# A minibinder interface with the acidic surface of YsnE

A surface crowded with carboxylates is costly to bind, because each one that is buried gives up water and needs a new polar partner. The site considered here, on the putative N-acetyltransferase YsnE from Bacillales, posed this problem across short helices and loops rich in aspartate and glutamate. All structures and outcomes below reflect how a structure prediction model saw the interface, and none was measured in a laboratory.

Target sequence: MVRIEQVLPTDQHLRRLIQALDEDLLQRYDEENIYTIDLDHPDTLKTTFMVAYVDDTPAGCGAIRSLDADSVELKRFFVDSTYRRQGIAGKMLQALEQRAIEQGCQWIRLETGAEQFEATAFYERNGYYRIPVFADYKDDGISLCYEKKLDLDK

Starting minibinder: MTRKELFRIYLEVIQEEYPDMNEEELRLEFRRRRLKGPYKEKKKFLKEAERLAREKGYETDGLEKFLMQ

Each mutant was made from the best design so far and compared with it. Substitutions always refer to the binder.

## Helices 1 and 2

The first mutant was F7V/L35F. Binder F7 had packed against target E31 and E32, and L35 against target D22 and L26. Predicted binding under this pair was impaired. F35 reached further, to target I34 and T36, but V7 lost target E31, as did the salt bridge from binder R34. Either the smaller side chain at 7 or crowding at 35 could have been responsible.

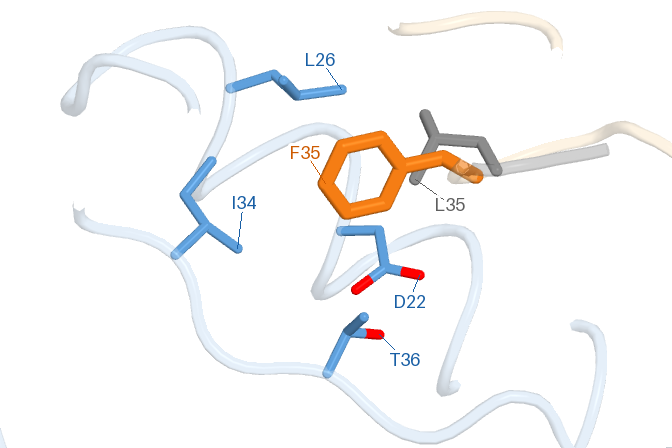
L35F beside target D22, L26, I34 and T36, with the old side chain in gray, the new one in orange and target residues in blue. The close-ups each come from a single predicted structure, whose polar contacts are dashed; the text goes by what most predictions agree on, which may be fewer bonds.

K36Y replaced a lysine that only grazed target Q19. The computed binding verdict was much worse. Y36 packed on Q19 and hydrogen-bonded to target E23, but binder R3 lost its contacts with target N33, D140 and I142. The local gain may have shifted the binder at the expense of a more valuable site.

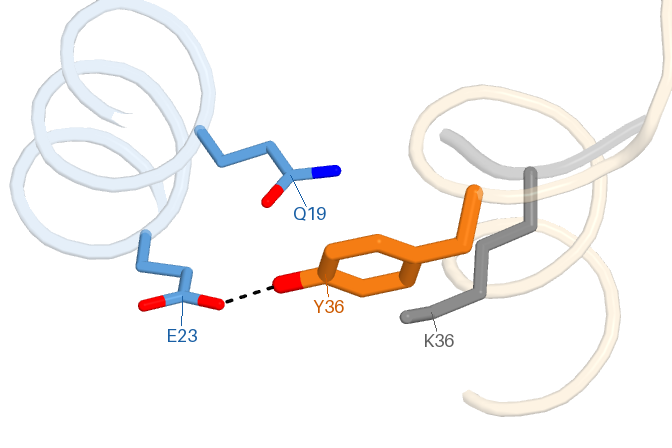
K36Y with target Q19 and E23.

R3E altered a residue that formed salt bridges with target E111 and D140, hydrogen-bonded to S143 and the E32 backbone, and packed on E32, N33, Y35 and I142. The model indicated a greatly weakened interface and found no reliable pose. A carboxylate among these acidic groups would probably replace attraction with repulsion.

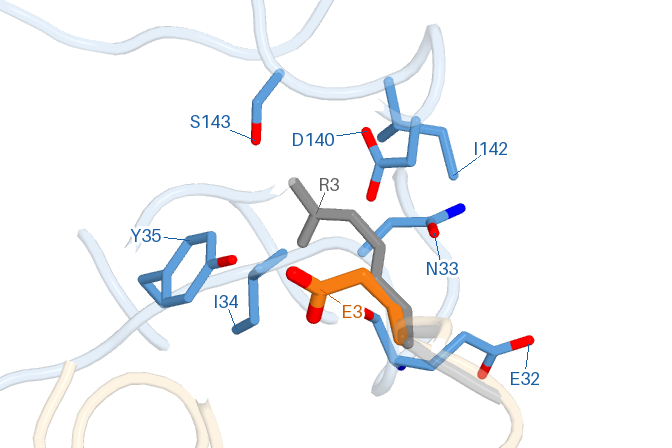
R3E laid onto the earlier design's pose, with target E32, N33, Y35, D140, I142 and S143.

## Helix 2 and the C-terminal region

In R27H/K65Y, the original arginine had brushed target E32, while the lysine had packed on target Y35, D136 and Y137, close to the like charge of target R65. Predicted binding was severely impaired, and the binder could not be placed with confidence. Losing positive charge against an acidic surface was a plausible cause, although the two substitutions were not separated.

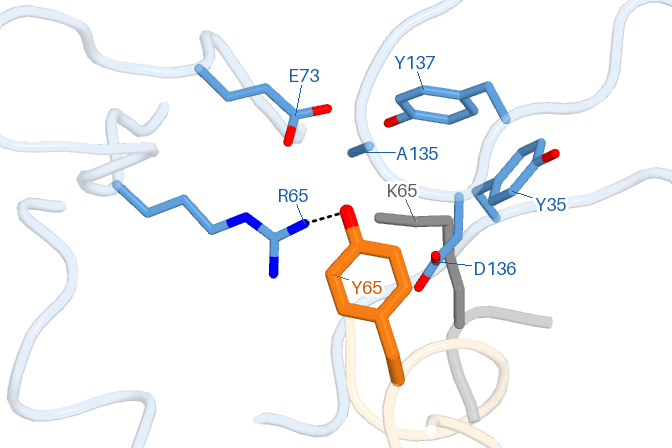
K65Y with target Y35, R65, D136 and Y137.

D61W changed a loop residue in marginal contact with target K138. The predicted verdict was steady. W61 packed on target D136, but a ring resting on a carboxylate at the periphery apparently added little, and the substitution was not retained.

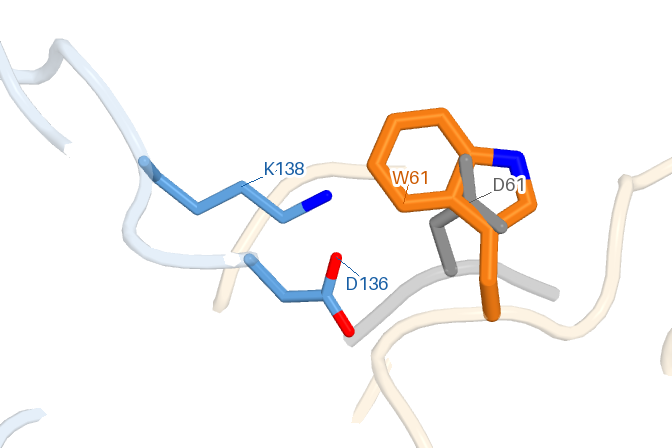
D61W with target D136 and K138.

R31K/D61A combined a change at that loop position with one at R31, which had packed on target L26 and E31 and formed a salt bridge with E31. The modelled interface weakened sharply. K31 scarcely reached either residue, and A61 made no persistent contact. Binder R27 gained a salt bridge to target E31, while R34 lost its own. Arginine's reach and broad guanidinium group may matter at 31, although D61A could have contributed.

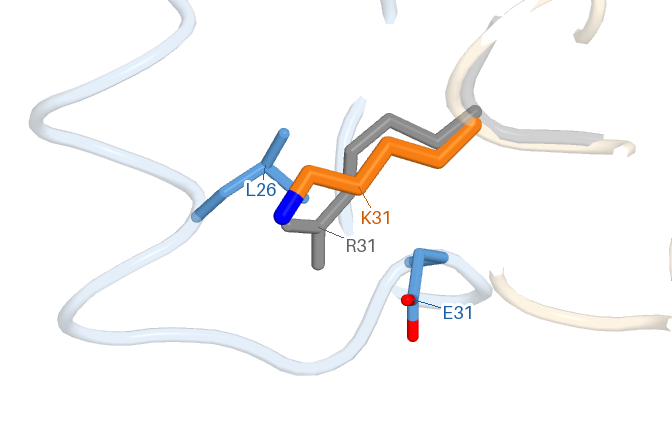
R31K with target L26 and E31.

F66W enlarged a helix 4 ring that packed on target E32. Predicted binding was preserved. W66 added packing on target Y35 and hydrogen bonds to the backbone of E32, I34 and T36, while binder R3 and R31 gave up some contacts. Gains and losses appeared to cancel, and F66 was kept.

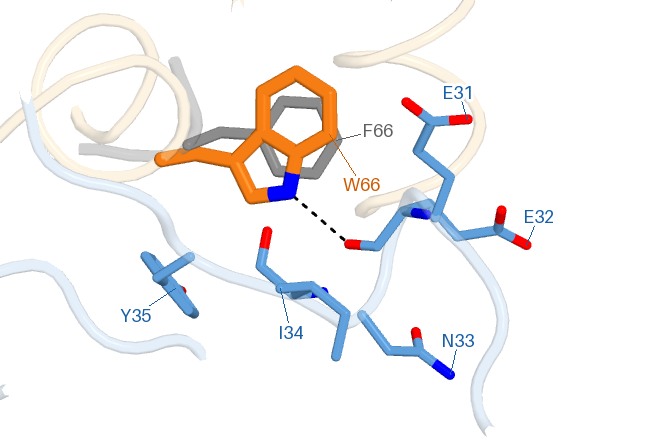
F66W with target E32, I34 and Y35.

In F30I/M68F, the original F30 had packed on target E31, and M68 had packed on target H41 and made a backbone hydrogen bond with D38. The computed verdict was essentially unchanged. I30 had no lasting target contact, whereas F68 packed on target D38 and H41 and paired with the T36 backbone. Neither original side chain seemed essential, though opposing effects could not be excluded. The pair was not carried forward.

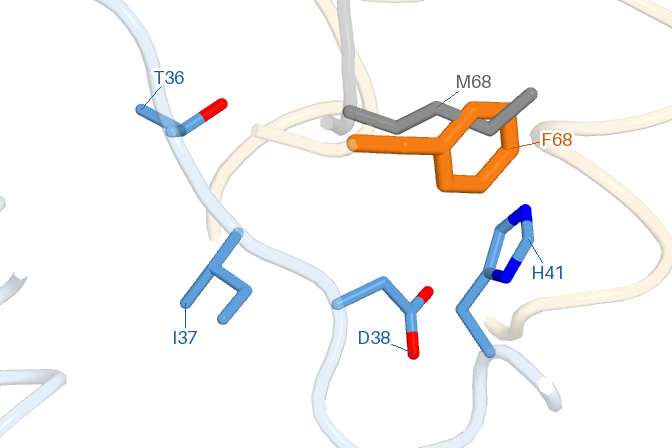
M68F with target T36, D38 and H41.

R31F/D61E removed the arginine that contacted target L26 and E31 and lengthened the aspartate near target K138. The model predicted a far weaker interface, with no dependable pose. Phenylalanine could in principle pack on L26 but cannot pair with a carboxylate, making it the likelier cause.

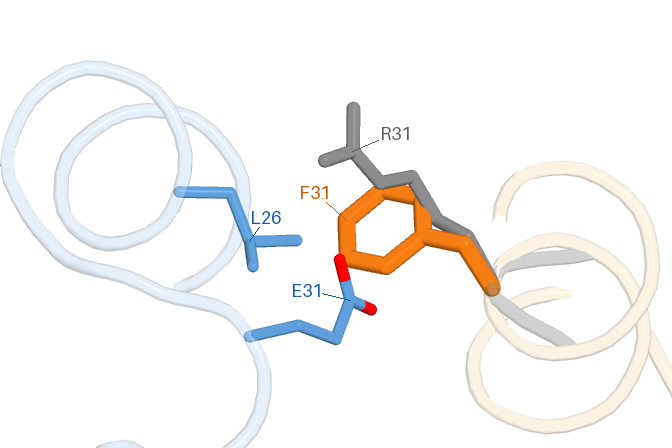
R31F laid onto the earlier design's pose, with target L26 and E31.

## The N terminus and the basic side chains

M1Y/K42H changed a methionine that barely met target K138 and a helix 3 lysine that packed on target D38 and formed a salt bridge with it. Predicted binding was strongly impaired, and no pose was well defined. Histidine is shorter and mostly neutral, so it would probably forfeit the salt bridge, but an effect of Y1 remained possible.

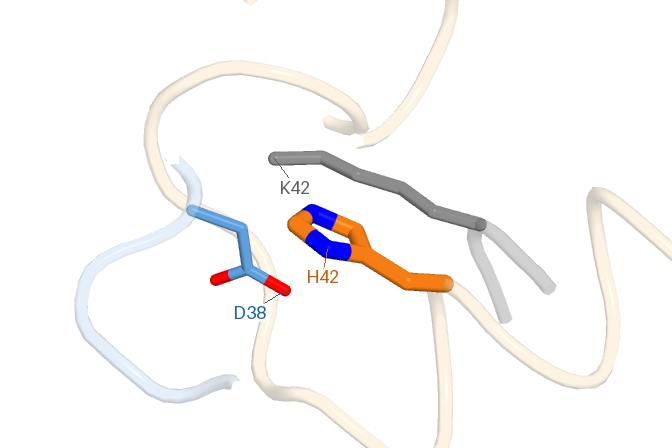
K42H with target D38.

R31G deleted the side chain that lay against target L26 and paired with E31. The predicted verdict worsened greatly, leaving no trustworthy pose. This single substitution showed that position 31 was sensitive in its own right. Lost contacts and glycine's tendency to destabilize helices could both have contributed.

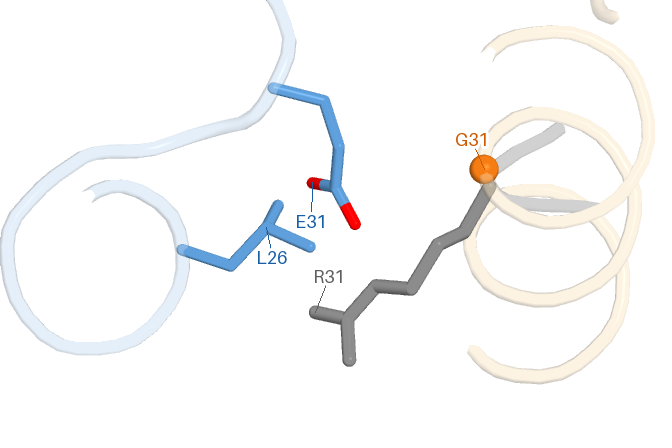
R31G with target L26 and E31.

R3F/M68P replaced the arginine bridging target E111 and D140 and the methionine that touched target H41 and bonded to the D38 backbone. The modelled interface was much weaker, and the binder's placement was uncertain. Both substitutions were plausible causes: phenylalanine offers the carboxylates no charge, and proline lacks the amide hydrogen used in backbone pairing.

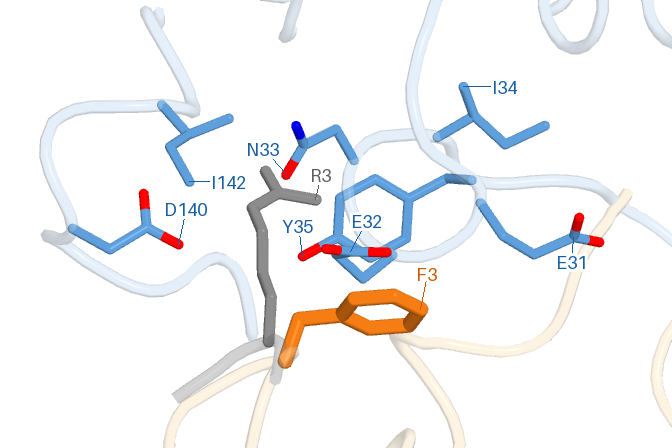
R3F laid onto the earlier design's pose, with target E32, N33, Y35, D140 and I142.

R3E/D61K reversed two charges, at the arginine paired with target E111 and D140 and at the aspartate near target K138. Predicted binding was heavily impaired, again without a reliable pose. K61 restored the net charge of the binder but did not rescue R3E, suggesting that the location of the charge mattered.

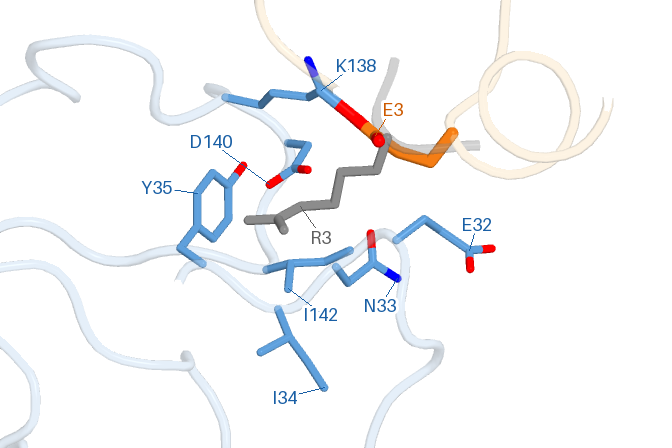
R3E with target E32, N33, K138, D140 and I142.

## The C-terminal contacts and the edge of helix 2

Q69N shortened the terminal residue, which paired with the target T36 backbone, packed on H41 and D43, and hydrogen-bonded to D43. The computed verdict was steady. N69 kept these contacts and added hydrogen bonds to target R65, which evidently brought no net benefit. Q69 stayed in place.

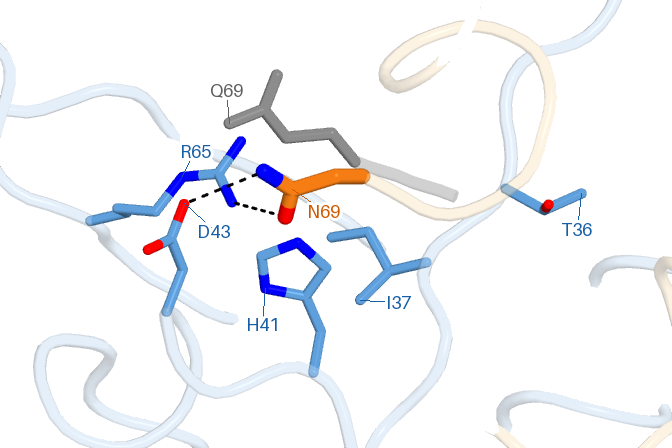
Q69N with target T36, H41, D43 and R65.

E64D shortened the helix 4 glutamate that hydrogen-bonded to target H41. The model indicated a drastically weakened interface and gave no convincing pose. Because charge was conserved, the loss pointed to insufficient reach or to aspartate's poorer fit in a helix.

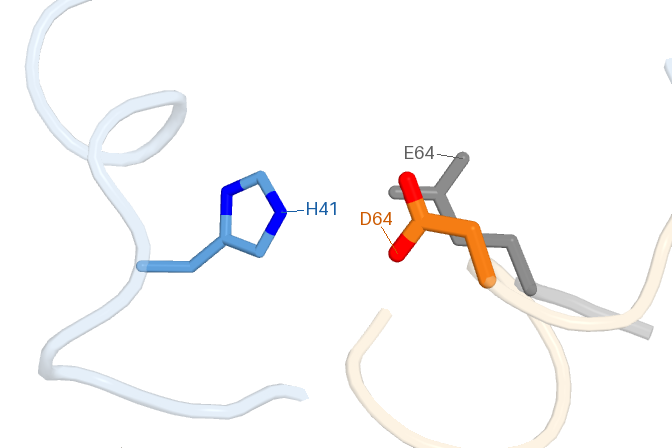
E64D with target H41.

F30V/D61P changed the ring that packed on target E31 and the aspartate that grazed target K138. Predicted binding was greatly impaired, and the pose was unresolved. These modest contacts did not explain so large a loss. Proline may have distorted the loop before helix 4, or valine may have weakened helix 2.

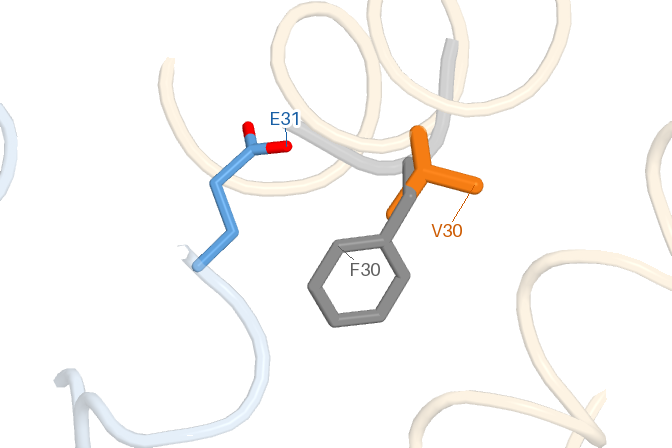
F30V with target E31.

E64Y put an aromatic ring in place of the glutamate bonded to target H41. The predicted verdict was far worse, with no secure pose. Together with E64D, this suggested that the position needed both the length and the chemistry of glutamate.

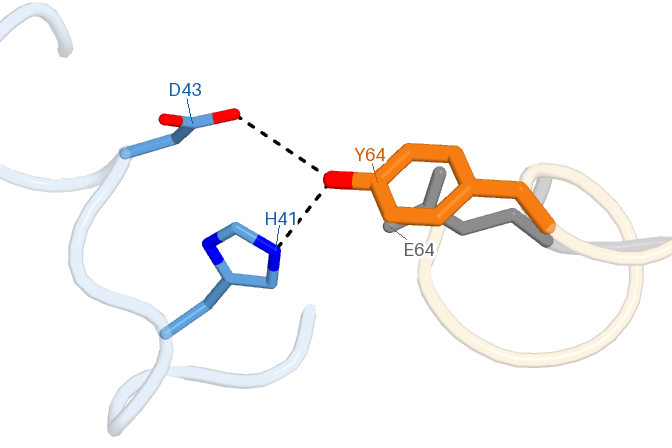
E64Y with target H41 and D43.

F30L exchanged the ring against target E31 for an aliphatic side chain. The model predicted a stronger interface, and this mutant became the best design so far. L30 itself made no persistent target contact. Binder R27 gained a salt bridge to target E31, R34 a hydrogen bond to target T36, and R3 one to target Y35, while R3 and R31 lost some other contacts. Leucine may have let polar groups settle around E31 while supporting the helix. However, the R27 salt bridge had also appeared in F30I/M68F without benefit, so it was not a sufficient explanation.

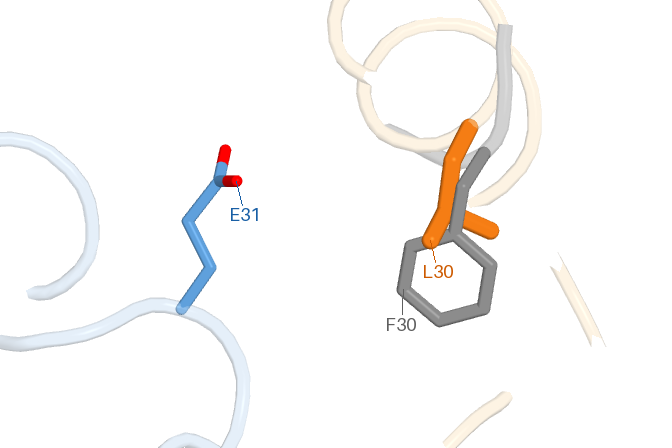
F30L with target E31.

## The two ends of the binder

R3K/Q69M was made on the F30L background. There, R3 packed on target N33 and I142, hydrogen-bonded to Y35 and S143, and formed a salt bridge with D140. Q69 still contacted target T36, H41 and D43. Predicted binding improved, and both substitutions were carried forward. K3 retained the arginine's contacts except the bond to Y35. M69 kept the backbone pairing and packing, lost the hydrogen bond to D43, and gained one from its backbone to target K75. Lysine apparently supplied the necessary charge and methionine adequate packing, but the gain could not be assigned to either.

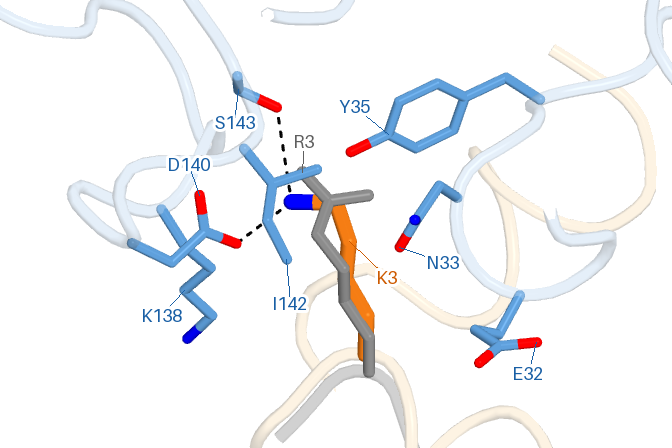
R3K with target N33, Y35, D140, I142 and S143.

## Requirements of the YsnE surface

The best design overall was R3K/F30L/Q69M. Its interface was predicted with confidence, and its computed binding was far better than that of the starting design.

Final sequence: MTKKELFRIYLEVIQEEYPDMNEEELRLELRRRRLKGPYKEKKKFLKEAERLAREKGYETDGLEKFLMM

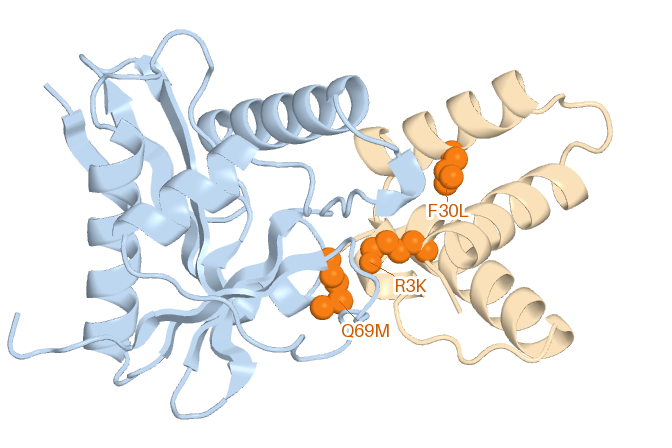
The final complex, with the target in pale blue, the binder in pale orange and side chains that differ from the start as orange spheres.

The predictions favored well-placed positive charges: lysine or arginine at binder position 3, facing target D140 and S143, and arginine at 31, facing target E31 alongside binder R27 and R34. Lysines at 42 and 65, paired with target D38 and D136, were also worth keeping, although they were changed only in double mutants. Position 64 favored glutamate against target H41. Binder residues 66 to 69 formed backbone hydrogen bonds with target T36 and D38, and several side chains were tolerated at 66, 68 and 69. Leucine was preferred at 30 despite making no steady contact, while F7, L35 and Y39 supplied packing.

The predictions argued against an acid at 3, glycine at 31, aspartate or tyrosine at 64, and tyrosine at 36. Less certainly, they disfavored other replacements of R31 and proline at 61 or 68. Added contacts from larger aromatic residues brought no predicted gain, so the model favored preserving the charge pairs and backbone hydrogen bonds over adding bulk.